Engineer: The target is a DUF402 domain-containing protein from Actinomycetota.

Target sequence: MASETVRVVYTKYDGSAHRDYPARRLNEDDLGIWVGVTRGTTSVYHGQPSVEQIPFVLLIPHRAWWTGMFNPPPRTSEVYCDITTPARWEGDTVHIIDLDLDVSRRRDSGLIELRDEDEFEDHRVRFGYPDELVTEARAASRRLLVALGDGTEPFASAYREWLSTVAG

Starting binder: RKVDFEKANKKVEKMVPGVQKYLKEELGIEVSDEEMEELLPEFNKAYYSEAGHGLEDDPEELEKLGVLSMVQVVKDYLEKKKKEEQ

In silico complex, binder last:
């Protein structure tokens, strides 16, 4: 039986640490595995301890080139998707390579943005991203720019069930 | 994008008087200057969390959520202190 605790580990393409934190396993569906992070959780961010003051839920897709972070108020980003390699599980630890790009939706306006294209291009050259990785990352970002706003689940409403379990 | 931790620490230090004033005036919560200084590591850790969630390039929003997070740090500290005294 899978543990209720999952360790979520993001690295950059060169293997350097990005973000590392414990989460609670909430559910698994056709899209992926849902994990929750409660207020007070200690993370490691670029080697520095950080402490979450606002809970969130993360969808770790089975086969997609992104992860989806879903946030309650007061966090401005309602949905924040990192473009990543597909997740690789080792027991109860998930390893995810962050590919710089992110696509988010603002709670107040519904504005959907793709960010950090400059960082992606810099790392593409410096880290030597393979052509097929670049293709997949860009395709995922284009798909998310549409999906966050066109009624596609789980971005439309389905995430709210899981978000309610971590906010209390 | 990555957080400049030295810059962040300096920003947090500059935010402390405003957080202390807000706690007193809006919430009726008195915290000494010494206690606020002792909480700097916890303020930094809360601030890093928000900066790390994509706010490095949005200083106004980072400051807003940073203040809210620092207020929560103080509330948690006082709850813990109260329980330890019982």
């Amino acid at each position: 039986m899978a543990s209720e605790t999952v360790r979520v580990v993001y690295t950059k393409y060169d293997g350097s640490a990005h973000r590392d934190y414990p989460a609670r396993r909430l559910n698994e569906d056709d899209l992926g595995i849902w994990v929750g992070v409660t207020r007070g959780t200690t993370s490691v961010y670029h080697g520095q301890p950080s402490v979450e003051q606002i809970p969130f839920v993360l969808l770790i897709p089975h086969r997609a080139w992104w992860t989806g972070m879903f946030n309650p108020p007061p966090r401005t980003s309602e949905v924040y998707c990192d473009i990543t390699t597909p997740a690789r599980w080792e027991g109860d630890t998930v390893h995810i390579i962050d590919l710089d790009l992110d696509v988010s939706r603002r709670r107040d306006s519904g504005l959907i943005e793709l960010r950090d294209e400059d960082e992606f291009e810099d790392h593409r050259v410096r880290f030597g991203y393979p052509d097929e990785l670049v293709t997949e990352a860009r395709a995922a970002s284009r798909r998310l720019l549409v999906a966050l706003g066109d009624g596609t689940e789980p971005f439309a409403s389905a995430y709210r069930e899981w978000l309610s379990t971590v906010a209390g | 994008r990555k957080v400049d931790f030295e810059k962040a620490n300096k920003k947090v230090e500059k935010m402390v008087p405003g957080v202390q004033k807000y706690l007193k005036e809006e919430l009726g919560i008195e915290v000494s200057d010494e206690e606020m200084e002792e909480l700097l590591p916890e303020f930094n850790k809360a601030y890093y969390s928000e900066a790390g969630h994509g706010l490095e390039d949005d200083p106004e929003e980072l400051e807003k959520l940073g203040v809210l997070s620092m207020v929560q740090v103080v509330k948690d500290y006082l709850e813990k202190k109260k329980k330890e005294e019982q």

Analyst: All structures and binding outcomes here are computer predictions, not measurements.

Engineer: Binder Q72, in helix 3, rests against target R39. What does Q72->L do?

Analyst: Predicted affinity is about the same, so the starting binder remains the working design. Leucine still lies against R39, with a backbone hydrogen bond added. The glutamine amide appears dispensable.

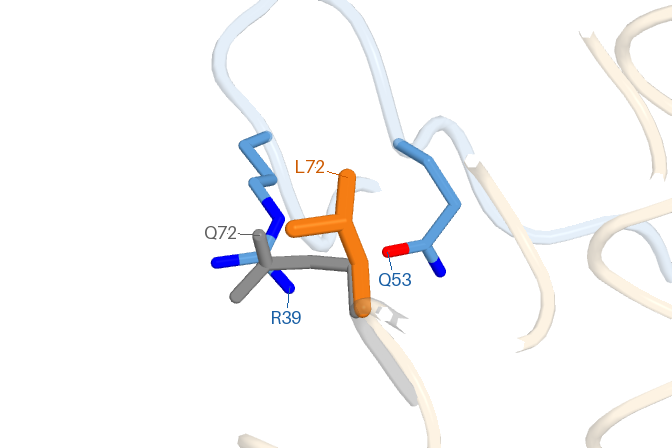
Q72->L near target R39 and Q53, with the old side chain gray, the new one orange and target residues blue. In every panel, a dashed line is a polar contact in that particular model; a bond that most other predictions lack is treated as absent in the text.

Engineer: And Q72->E, beside that same arginine?

Analyst: It is predicted to bind worse and is dropped. Glutamate forms a salt bridge and a backbone hydrogen bond with R39, so the contacts don't explain the decline. Binder D76 already pairs with R39, and a second acid may add little.

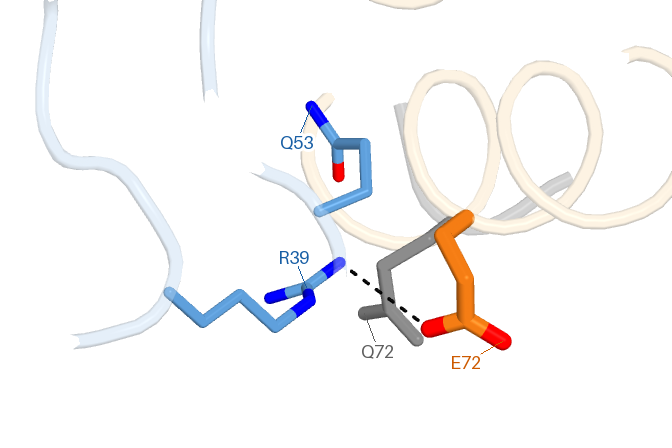
Q72->E with target R39 and Q53.

Engineer: Binder K45, in helix 2, lies along target P49, S50 and V51, with a backbone-to-backbone hydrogen bond to V51. How does K45->W fare?

Analyst: The modelled interaction hardly changes, and lysine stays. Tryptophan loses S50 but keeps P49, V51 and the backbone bond, which suggests a positive charge isn't required here.

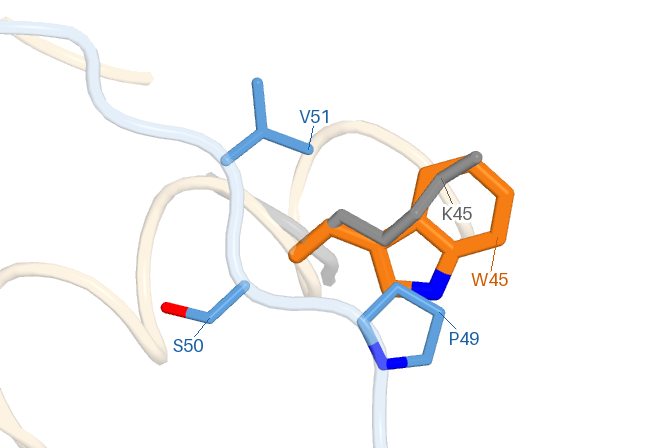
K45->W with target P49, S50 and V51.

Engineer: Binder E50 has a salt bridge to target R75, and binder E61 touches and hydrogen-bonds to target T76. What about E50->P + E61->D?

Analyst: Predicted affinity decreases, so neither is kept. Proline only grazes R75, while aspartate gives up the T76 hydrogen bond and pairs with target R106. Either loss could matter, as could proline's tendency to disturb a helix.

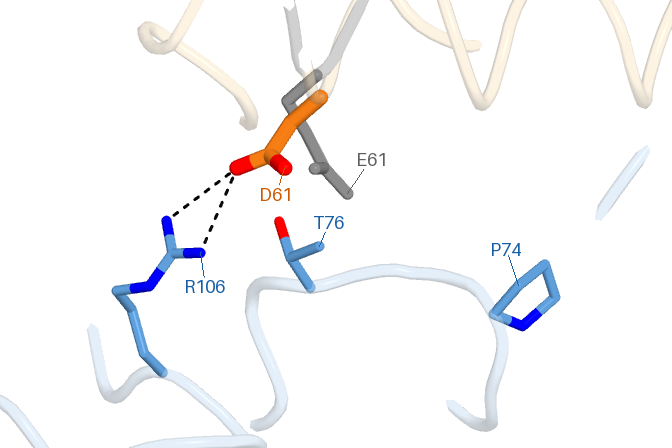
E61->D with target P74, T76 and R106.

Engineer: Back to binder K45, on the target's P49 to V51 strand. What happens with K45->D?

Analyst: That mutant is a far poorer predicted binder and is discarded. The backbone bond survives, but contact with P49 goes. Since tryptophan is tolerated, the site probably prefers a long side chain with nonpolar surface to a short acid.

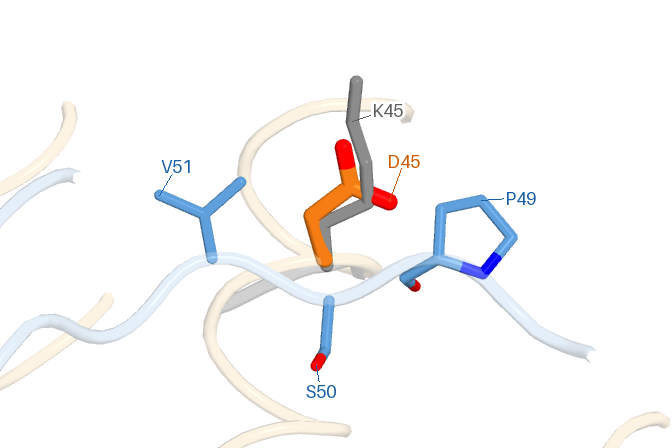
K45->D with target P49, S50 and V51.

Engineer: In helix 2, binder S49 touches and hydrogen-bonds to target E52, while binder E50 pairs with target R75. What does S49->R + E50->V give?

Analyst: Predicted affinity drops sharply, and the pair is rejected. No reliable bound arrangement emerges, so new contacts can't be described. Crowding by arginine or removal of the acid could be responsible.

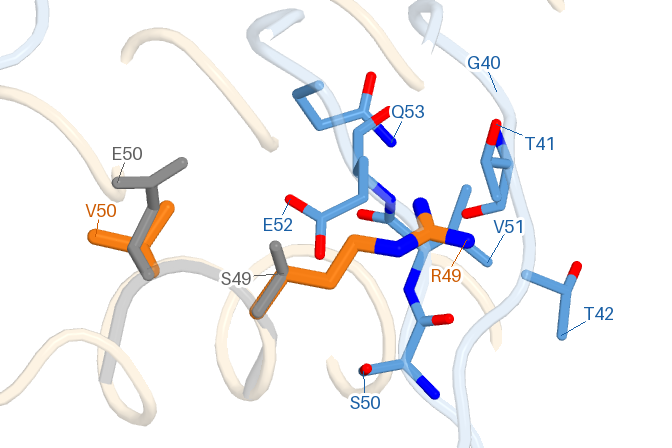
S49->R + E50->V laid onto the earlier design's pose, with target S50, V51, E52 and Q53 among the residues drawn.

Engineer: Binder L68, in helix 3, sits against target P74. Suppose it changes along with R75's partner, as E50->Q + L68->Q?

Analyst: The modelled interaction gets weaker, and the working design stands. Binder Q50 trades the salt bridge for a hydrogen bond to R75, and Q68 scarcely reaches P74. Both the charge pair and the nonpolar contact are diminished, so I can't separate their effects.

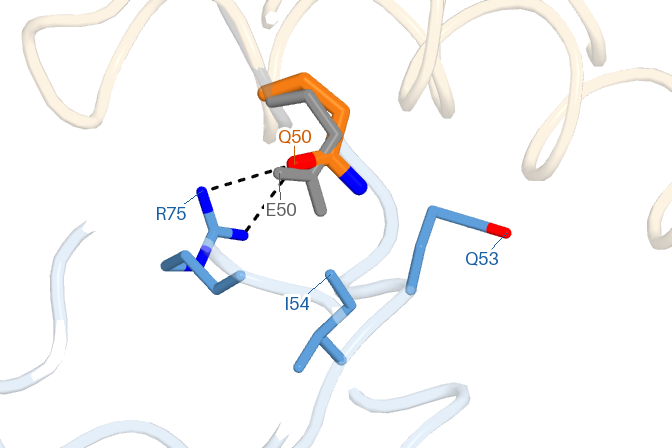
E50->Q with target Q53, I54 and R75.

Engineer: Binder L65 also contacts target P74, and binder Q72 meets target R39. How about L65->F + Q72->A?

Analyst: This is computed to be highly unfavorable and isn't retained. Phenylalanine lies against target Q53 and I54 instead, and alanine hardly meets R39. Binder L68 also loses P74, and E61 loses its T76 hydrogen bond. The ring may displace helix 3, though the alanine could contribute.

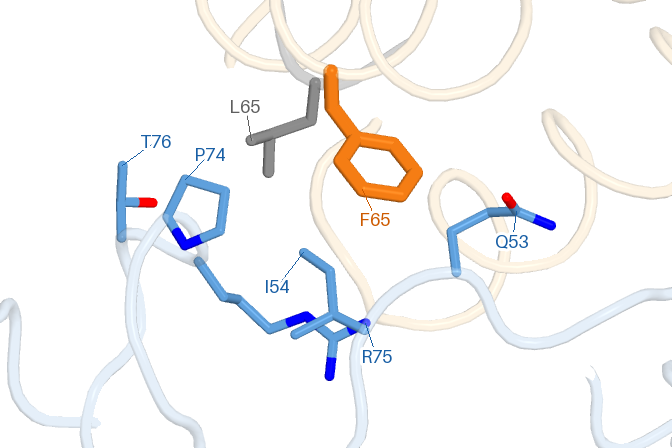
L65->F with target Q53, I54, P74, R75 and T76.

Engineer: What does S49->A do to the binder, given the serine's hydrogen bond to target E52?

Analyst: Predicted affinity increases, and this becomes the working design. Alanine keeps touching E52 without the hydrogen bond. Binder E50 now lies near that like-charged glutamate, and binder G54 loses its backbone bond to target R115, so the contacts don't explain the gain. Alanine's small size and preference for helices may suit the spot.

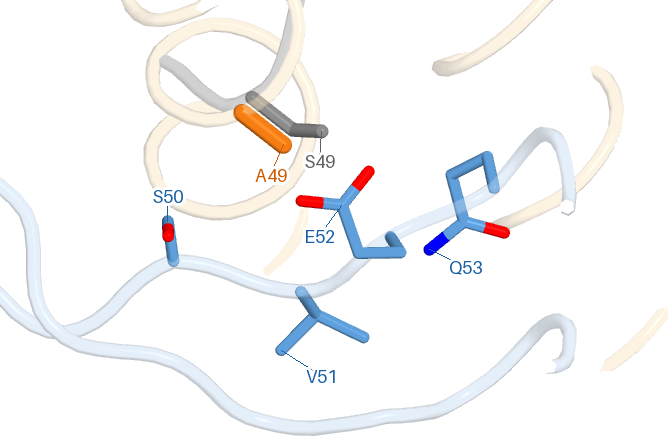
S49->A with target S50, V51, E52 and Q53.

Engineer: With binder A49 now against target E52, what about A49->Q?

Analyst: It is predicted to bind much worse, so alanine stays. Glutamine hydrogen-bonds to target S50 and E52 and touches V51, but binder H53 no longer rests against E52. I infer that the longer side chain intrudes on a close fit.

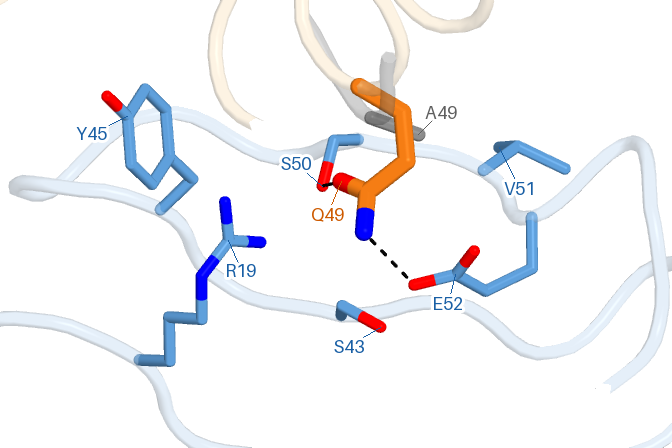
A49->Q with target R19, S43, Y45, S50, V51 and E52.

Engineer: Binder A51 only brushes target Y45. How does it go if that and the alanine facing E52 both change, A49->M + A51->D?

Analyst: The modelled interaction gets much weaker, and both are dropped. Methionine spreads across target S43, S50, V51 and E52, while aspartate finds no stable partner. Binder R1 loses its bonds to target Y45 and D118, and binder K2 leaves target H46. Bulk at position 49 is again a suspect, but the added acid may share the blame.

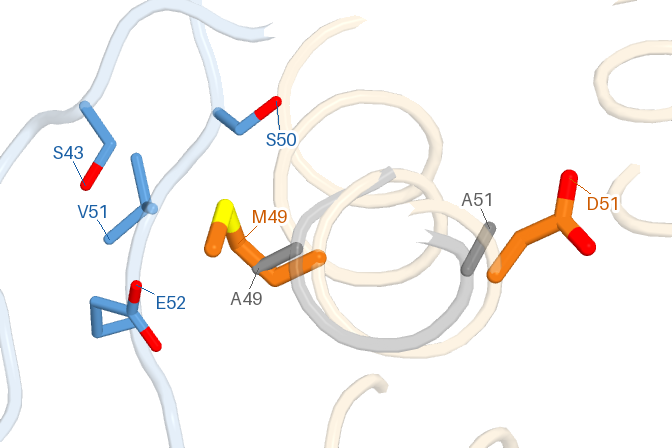
A49->M + A51->D with target S43, S50, V51 and E52.

Engineer: Take binder K45, along target P49 to V51, and binder A49, at target E52. What comes of K45->N + A49->N?

Analyst: The result is a poorer predicted binder, which is set aside. Binder N45 hydrogen-bonds to target P49 and S50 but loses V51, and binder N49 bonds to target R19 and E52. Meanwhile binder F5 comes away from target Y45 and H46. The new polar contacts seem not to repay the lost packing.

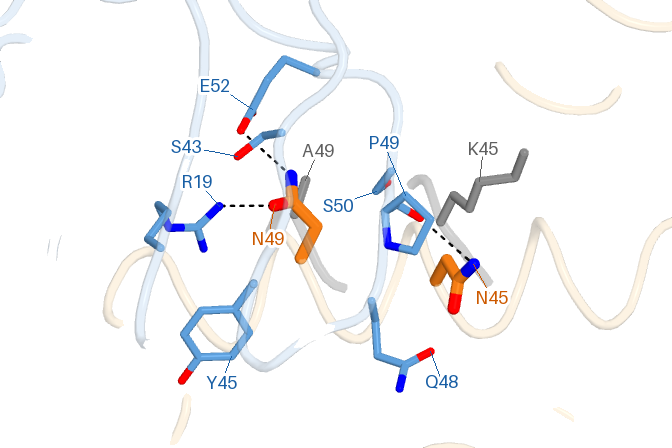
K45->N + A49->N with target R19, S43, Y45, Q48, P49, S50 and E52.

Engineer: Neither binder K11, in helix 1, nor K64, in helix 3, has a consistent target contact. What about K11->Q + K64->R?

Analyst: This is computed to be favorable, and both substitutions join S49->A in the working design. Q11 still has no stable partner, but R64 hydrogen-bonds to target T76 and the backbone of P74. Binder E61 also gains a bond to the T76 backbone. Arginine's longer reach and multiple donors plausibly secure this target loop, although neither substitution is tested alone.

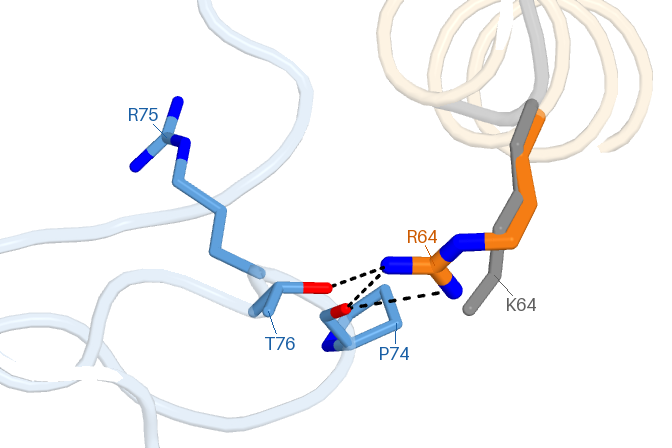
K64->R with target P74, R75 and T76.

Engineer: In this working design, E56 in the binder's loop hydrogen-bonds to target Y45. What does E56->N do?

Analyst: Predicted affinity is essentially unchanged, and glutamate stays. Asparagine has no lasting target contact, and binder H53 loses a hydrogen bond to target R19. Those two bonds apparently contribute little.

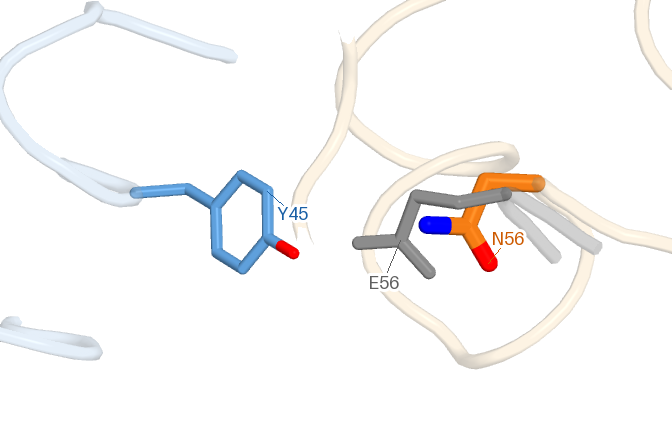
E56->N with target Y45.

Engineer: Binder H53 nestles among target R19, E52, F56 and M69, hydrogen-bonding to the first two. Binder R64 bonds to target P74 and T76. How does H53->R + R64->M fare?

Analyst: It is a much poorer predicted binder and is not adopted. R53 gains a salt bridge to E52 and a backbone bond to target Y80, but leaves F56 and brings positive charge near target R19 and R75. M64 only skims P74, and binder K45 loses its backbone bond to target V51. Repulsion and lost hydrogen bonds are both plausible causes.

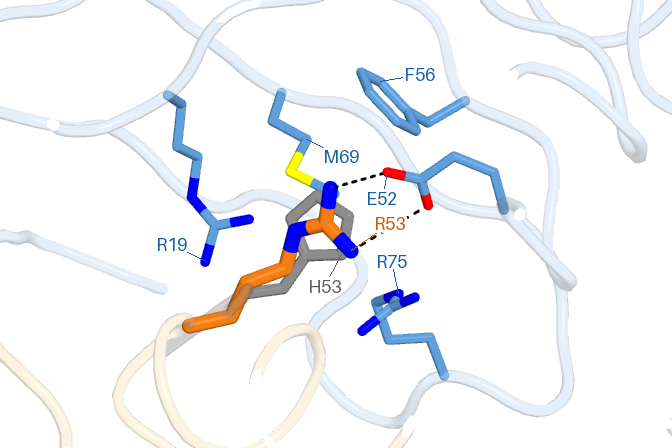
H53->R with target R19, E52, F56, M69 and R75.

Engineer: Which design is best overall?

Analyst: The one carrying K11->Q + S49->A + K64->R. It is predicted to bind far better than the start, with a confidently modelled interface.

Final binder: RKVDFEKANKQVEKMVPGVQKYLKEELGIEVSDEEMEELLPEFNKAYYAEAGHGLEDDPEELERLGVLSMVQVVKDYLEKKKKEEQ

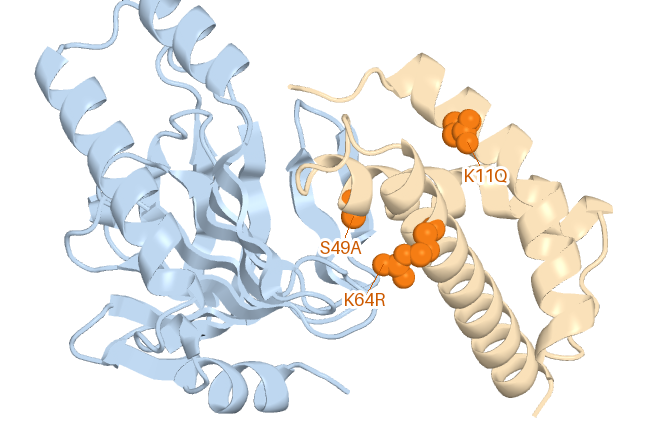
The final complex, with the target pale blue, the binder pale orange and side chains that differ from the start as orange spheres.

Engineer: What does this target want from a binder?

Analyst: Along the target's P49 to E52 strand, the predictions favor a long side chain at binder position 45, lysine or tryptophan, and a small one at 49, preferably alanine. At the target's P74 to T76 loop, they favor keeping binder E50 paired with R75, leucines 65 and 68 against P74, and E61 and R64 bonded to T76. Binder H53 appears to suit the mixed charged and nonpolar site around target R19, E52, F56 and M69. Evidence for that histidine and the loop contacts comes from paired substitutions, so it is less certain.

The modelled interface also uses binder R1 at target D118, binder F5 at target Y45, H46 and Q48, and binder D76 at target R39, all untested. Binder positions 56 and 72 allow some variation.

The predictions disfavor aspartate at 45, glutamate at 72 and larger residues at 49, and possibly an aromatic ring at 65 or arginine at 53. Here, an added hydrogen bond or salt bridge often comes with lower predicted affinity, especially when neighboring contacts are lost.